The target is a putative nucleoside diphosphate kinase regulator from Roseobacteraceae.

Target sequence: MESHMTQLRKSSRGFGRRPKVVICSDTLDRLESLAEGALQRNPDLADRLLGELGRARIVPPARLPANVVAIGRAVTYRDETTGLAKSVVPVFPEDADIARGRISVLTPIGVALIGLAEGAAIPWETRDGSRRVLSVLSVTSQDAAEGLEA

Starting minibinder sequence: DSDDDDSSEEKREKAKELLRIADLPDDWFDEKFAERVKALARYVLAKSDGGGDDDDDSEERKRELRRKLKDLKEDDKDFYPDIIRLLEELVD

Backbone model:
Amino acid sequence: MESHMTQLRKSSRGFGRRPKVVICSDTLDRLESLAEGALQRNPDLADRLLGELGRARIVPPARLPANVVAIGRAVTYRDETTGLAKSVVPVFPEDADIARGRISVLTPIGVALIGLAEGAAIPWETRDGSRRVLSVLSVTSQDAAEGLEA
Amino acid sequence: DSDDDDSSEEKREKAKELLRIADLPDDWFDEKFAERVKALARYVLAKSDGGGDDDDDSEERKRELRRKLKDLKEDDKDFYPDIIRLLEELVD
């Protein structure tokens, strides 16, 4: 009964599909554990992260595209309403350092960006209810200093 | 006593910066945490406007700040450890 209504909703959203999310297999378990650990404190954010991980394409580290937002990569995004851009590095909470732009992935902006490729655009609703679009302009590996190796 | 003036000014500047970051429209903090950070930062800024340094009132305000911080830490220490460290500096 609801399959026609579901298909109509997808086709009426303009894009037809949400941006793909690609997650590296070597970080997947930590991301899931992080989201599960947040279920009591912030269930909405935890459910959003689990939902993105559940629909993600999981790839091994050697196949993670360089232009995908991932833990430790610098991402520049732009608010398409204002034209303003910001750069952040999503990290796990224990590695966060707000003064250096290293933002926990367990935040609304972190969950929205993780796994997106350059050129992706996502809807964003500010706390006052304004609707915006955030675009991923660039992703660079965490090699602002040369020679980064794991 | 003589070093307290510099420490108080640094605490005020840190509190102002946390207010700015917590108000970012692209939500670098979740809403619940942002409101608690702003409330604590505003409390820090408001106590510096009190007249005179009455000993008992100053110590009572420090105890209130430490209690507020303790409650915040119990809820959020595993999620925002960098911000918790900054807040600890404000109440020392």

All structures and binding effects here are model predictions, so experiments might show something different.

## Design 1: F33L and D78N

Binder F33, in helix 2, grazes target R41, and binder D78, in helix 3, grazes target P93. What do F33L and D78N do together?

Result: The design is predicted to bind far worse, with no reliable placement on the target. Such faint contacts do not explain the loss, and neither change can be singled out.

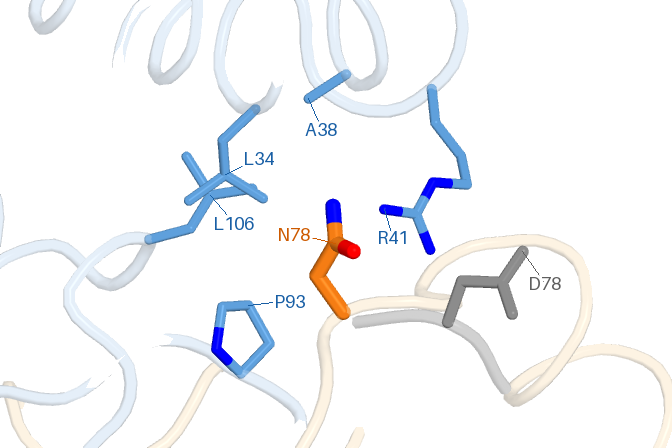
D78N near target A38, R41 and P93, with the old side chain gray, the new one orange and target residues blue. Here and below, any dashes link polar atoms that lie close in one sampled model; the description keeps to bonds found in a majority of the models.

## Design 2: D54N

Binder D54, in helix 3, has no stable contact with the target. Does removing its charge with D54N matter?

Result: The modelled interaction gets stronger, and this becomes the running best. N54 makes no stable contact either, so the interface offers no explanation. Less repulsion within a very acidic binder is one possibility.

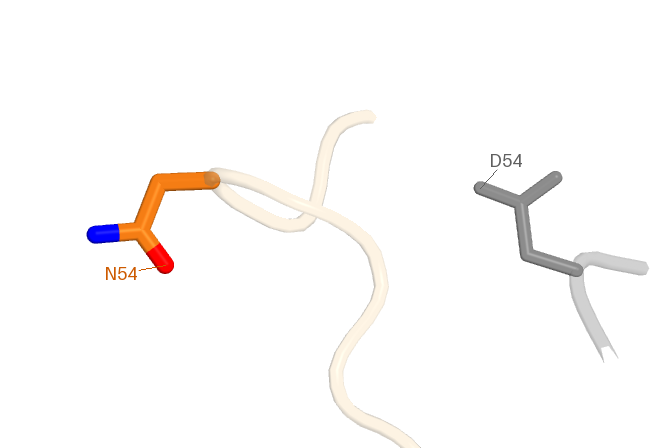
D54N, with no target residue close enough to draw.

## Design 3: D27Y and D82N

Binder loop residue D27 rests against target P108, W124 and R127, forms a salt bridge with R127 and pairs backbones with I109. Binder D82, in helix 4, touches target A96 and D97 and hydrogen-bonds to the backbone of D97 and I98. How do D27Y and D82N fare?

Result: Predicted binding is far worse, and the binder shifts. Y27 takes up contacts previously made by binder W28, including target V88, I98 and I103, while binder D26 inherits the I109 bond. N82 bonds to the target's A96 backbone instead. The loop seems to slip by one residue, though either change could contribute.

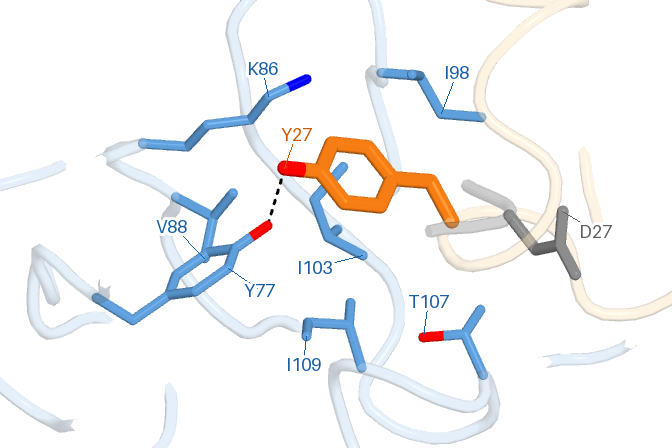
D27Y among target Y77, V88, I98, I103 and I109.

## Design 4: D75E and I83V

Binder D75, in helix 3, brushes target R41, and binder I83, in helix 4, lies against target I98. What follows when D75E lengthens one and I83V shortens the other?

Result: The pair is predicted to bind better and joins D54N in the running best. E75 gains a backbone hydrogen bond with target R41, and V83 still touches I98. Binder A22 loses its backbone bond to target R127, and binder R36 comes near the like-charged R41. The new bond may help, but the changes are not tested separately.

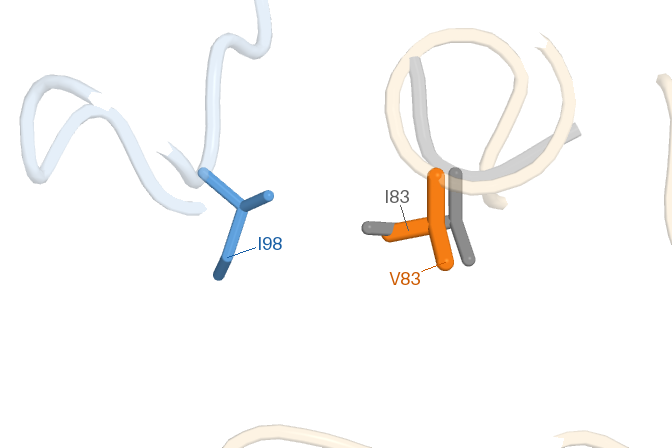
I83V beside target I98.

## Design 5: F79E

Binder F79, in helix 3, nestles against target A38, R41 and L106. How does F79E, an acid near that arginine, compare?

Result: The modelled interaction gets much weaker, and no dependable pose emerges. Glutamate probably cannot replace the ring's broad nonpolar contact with A38 and L106.

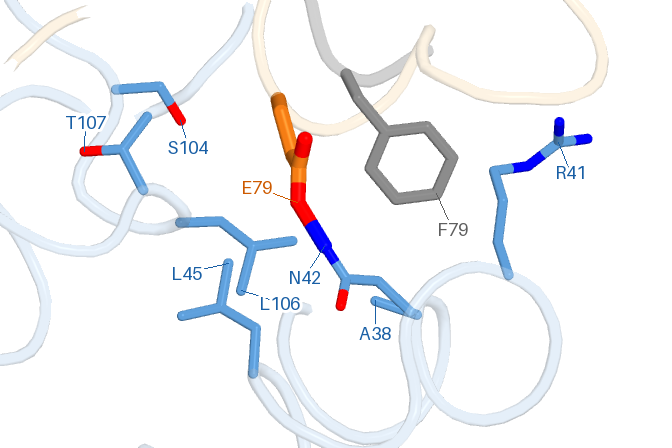
F79E near target A38, R41 and L106.

## Design 6: K77P

Binder K77, in helix 3, makes no lasting target contact. What does K77P do?

Result: Binding is predicted to be far worse, and the binder's position becomes uncertain. Proline lacks a backbone NH and may distort the helix carrying binder D76 and F79, which both contact the target.

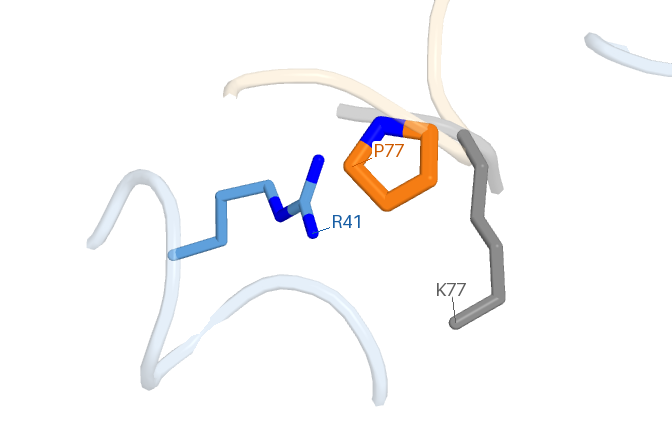
K77P near target R41.

## Design 7: A22W

Binder A22, in helix 1, only skims target R127. What happens with the much larger side chain of A22W?

Result: The model finds no convincing complex and predicts far worse binding. Tryptophan may crowd the binder's own fold or the neighboring contact loop.

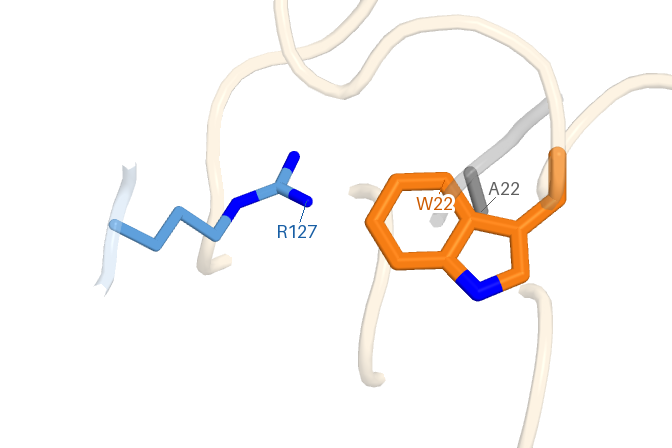
A22W near target R127.

## Design 8: D27E

Binder D27 touches target P108, W124 and R127, with a salt bridge to R127 and a backbone bond to I109. D27E keeps the charge and adds one carbon. How does it fare?

Result: The modelled interaction weakens sharply, and the pose moves. E27 keeps the I109 bond but loses the salt bridge and bonds to target Y77, which binder D26 lets go. Side-chain length appears to matter here as well as charge.

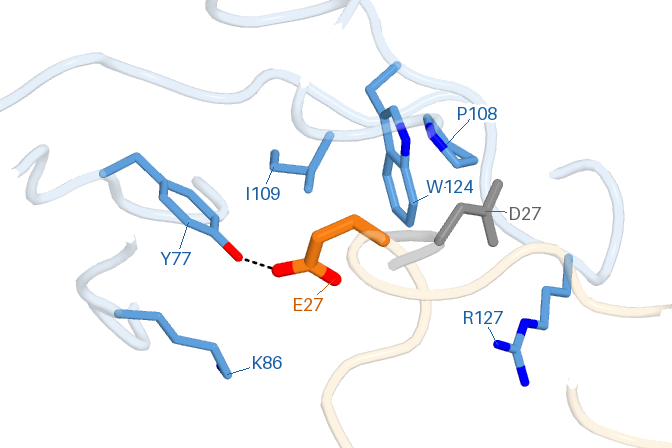
D27E among target Y77, P108, I109, W124 and R127.

## Design 9: L24S and F79E

Binder loop residue L24 lightly touches target K86, while binder F79 covers target A38, R41 and L106. What comes of combining L24S with F79E?

Result: This design is predicted to bind far worse and has no trustworthy pose. F79E does the same alone, so little can be learned about L24S.

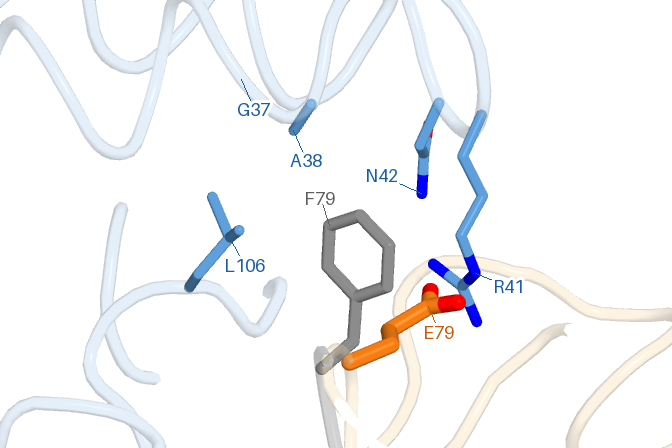
F79E near target G37, A38, R41 and L106.

## Design 10: P25N

Binder loop residue P25 makes a backbone hydrogen bond with target W124. What does the more flexible P25N bring?

Result: The modelled interaction gets weaker. N25 bonds to target K86 instead, and binder D26 leaves target Y77 and K86 for a backbone bond with R127. Proline probably holds the loop in a shape that positions its neighbors.

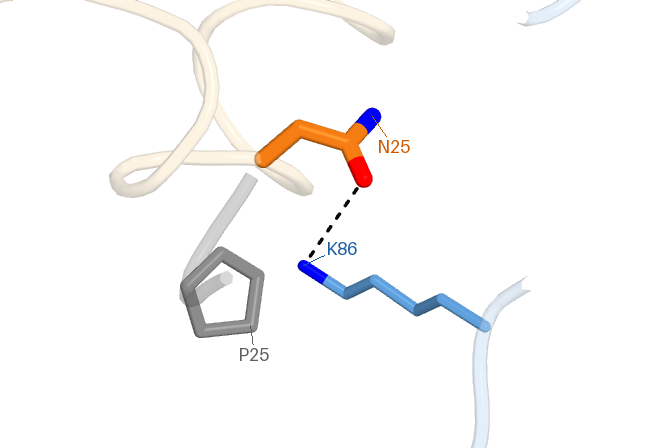
P25N beside target K86.

## Design 11: D27E and E31D

Binder D27 bonds to target I109 and R127, and binder E31, in helix 2, leans on R127. What if D27E and E31D swap the two acids?

Result: Much worse binding is predicted, with a shifted pose. E27 forms a salt bridge with target K86 instead of R127, and D31 has no stable contact. This resembles D27E alone, which could account for the loss.

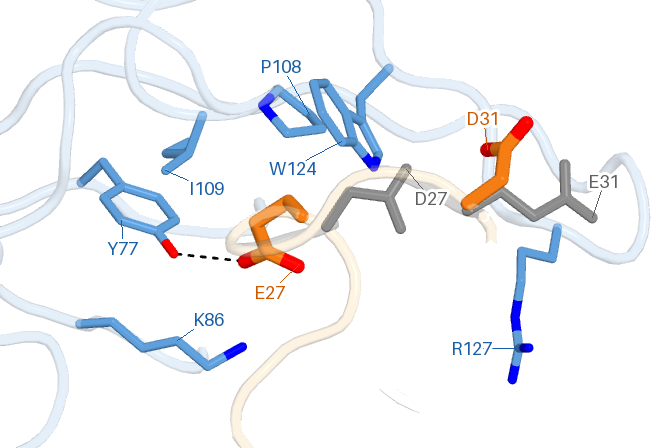
D27E and E31D, with target Y77, K86, I109, W124 and R127.

## Design 12: A22V

Binder A22 is just within reach of target R127. How does the modestly larger A22V compare?

Result: The modelled interaction is far weaker. V22 makes no lasting contact, binder P25 loses target W124, and binder D27 replaces D26 in bonding to target Y77. Together with A22W, this suggests that extra bulk here disturbs the loop.

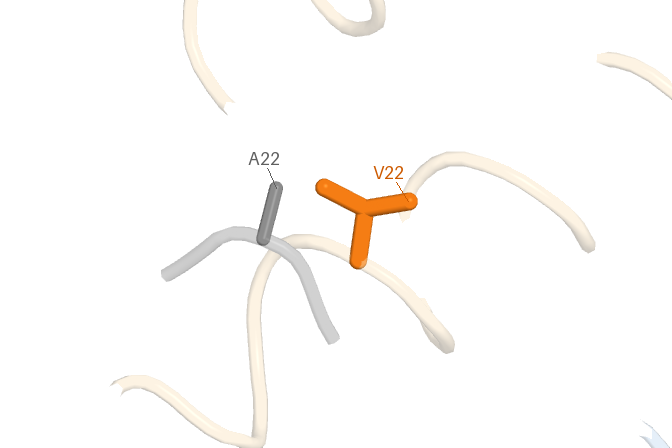
A22V, with no target residue near enough to show.

## Design 13: E31Y

Binder E31 lies against target R127. What does trading its charge for a ring with E31Y do?

Result: Predicted binding is about the same, and the change is not kept. Y31 also lies against R127. Binder F29 gains contact with target I98, while binder D27 fits less closely against R127. Position 31 apparently does not need a negative charge.

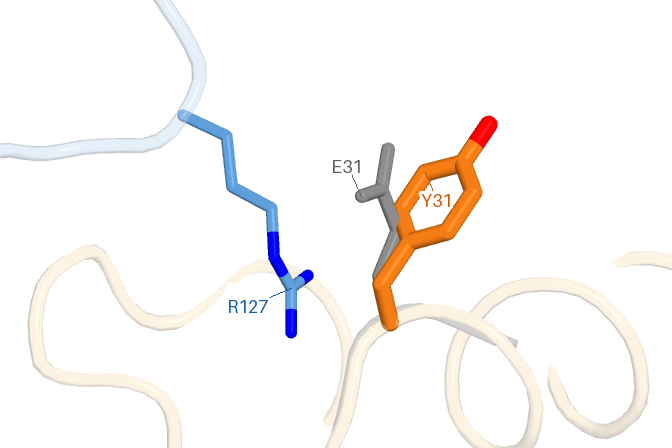
E31Y beside target R127.

## Design 14: E31D and K77P

Binder E31 touches target R127, whereas binder K77 has no regular partner on the target. How do E31D and K77P behave together?

Result: The pair is predicted to bind far worse, without a settled pose. K77P alone is enough for this, leaving the effect of E31D unknown.

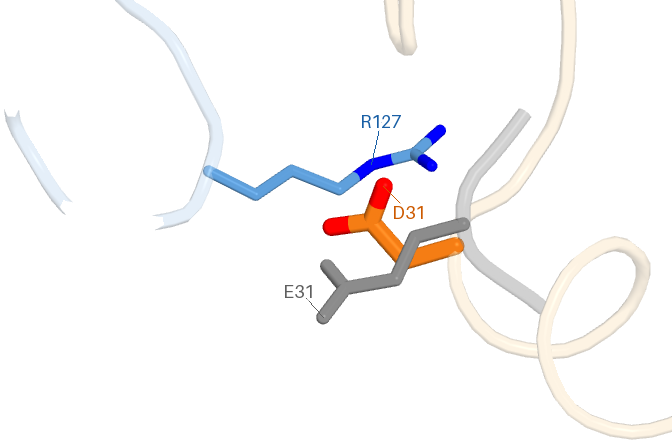
E31D near target R127.

## Design 15: F79P

The ring of binder F79 meets target A38, R41 and L106. What happens with F79P, which is compact and largely nonpolar?

Result: The modelled interaction becomes much weaker, with no reliable placement. As with glutamate, losing the large ring is a likely cause, and proline may also bend the helix.

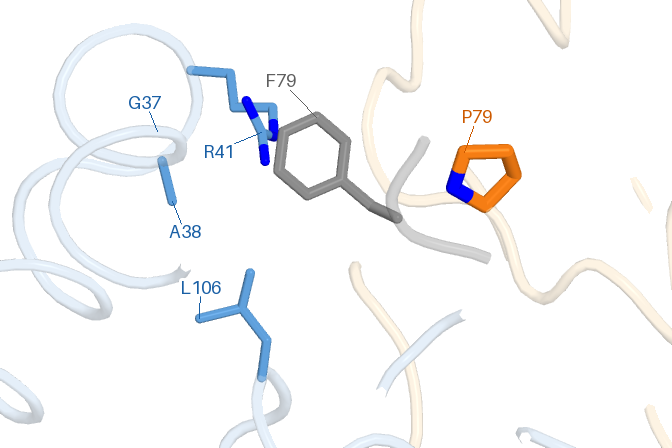
F79P near target G37, A38, R41 and L106.

## Design 16: F33R and D82N

Binder F33 grazes target R41, and binder D82 bonds to the backbone of target D97 and I98. What do F33R and D82N yield?

Result: Predicted binding is far worse, and no clear pose is found. Both replacements of F33 remove a ring that may support the binder's fold, and asparagine may suit the target backbone less than aspartate. Neither position is changed alone, so both reasons are tentative.

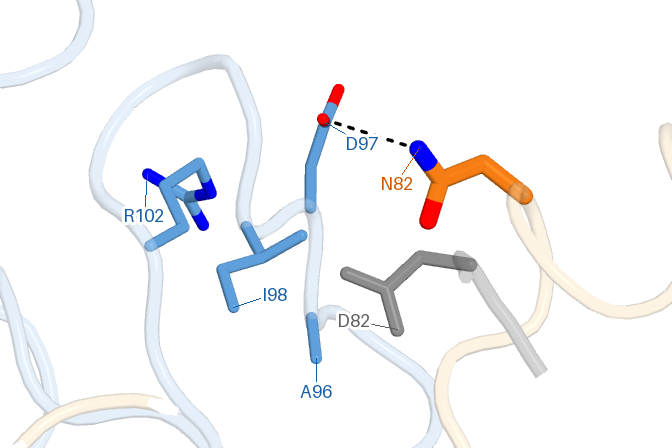
D82N near target A96, D97, I98 and R102.

## What the predictions favor

The overall best is design 4, carrying D54N, D75E and I83V. It is predicted to bind far better than the start, with a confidently modelled interface.

Final sequence: DSDDDDSSEEKREKAKELLRIADLPDDWFDEKFAERVKALARYVLAKSDGGGDNDDDSEERKRELRRKLKDLKEEDKDFYPDVIRLLEELVD

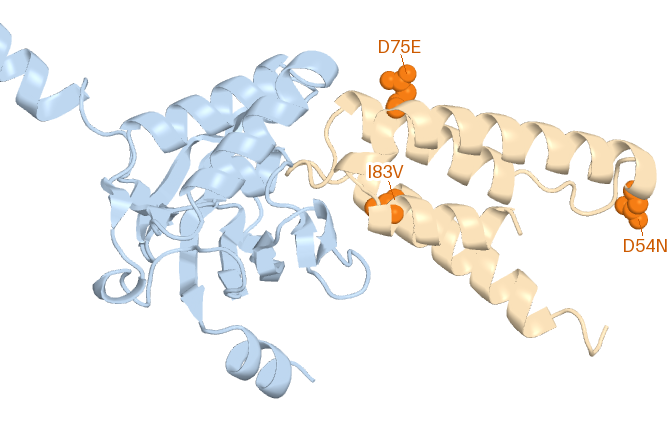
The final complex, with the target pale blue, the binder pale orange and changed side chains as orange spheres.

The predictions favor a precisely shaped binder loop: proline at 25, an acid at 26 for target Y77 and K86, and the short aspartate at 27 for target R127 and I109. Binder W28, never changed here, supplies a large ring against target V88, I98, I103 and I109.

Around target R41, the modelled interface uses binder acids D30 and D76 and the backbone bond with E75. Beside them, binder position 79 favors a large aromatic side chain over target A38 and L106. Binder I21 and V83 give nonpolar contact with target I98, and D82 bonds to its backbone.

Binder position 31 accepts glutamate or tyrosine. The predictions argue against enlarging binder A22, lengthening D27, replacing P25 or F79, and putting proline at 77, and they suggest caution with F33 and D82.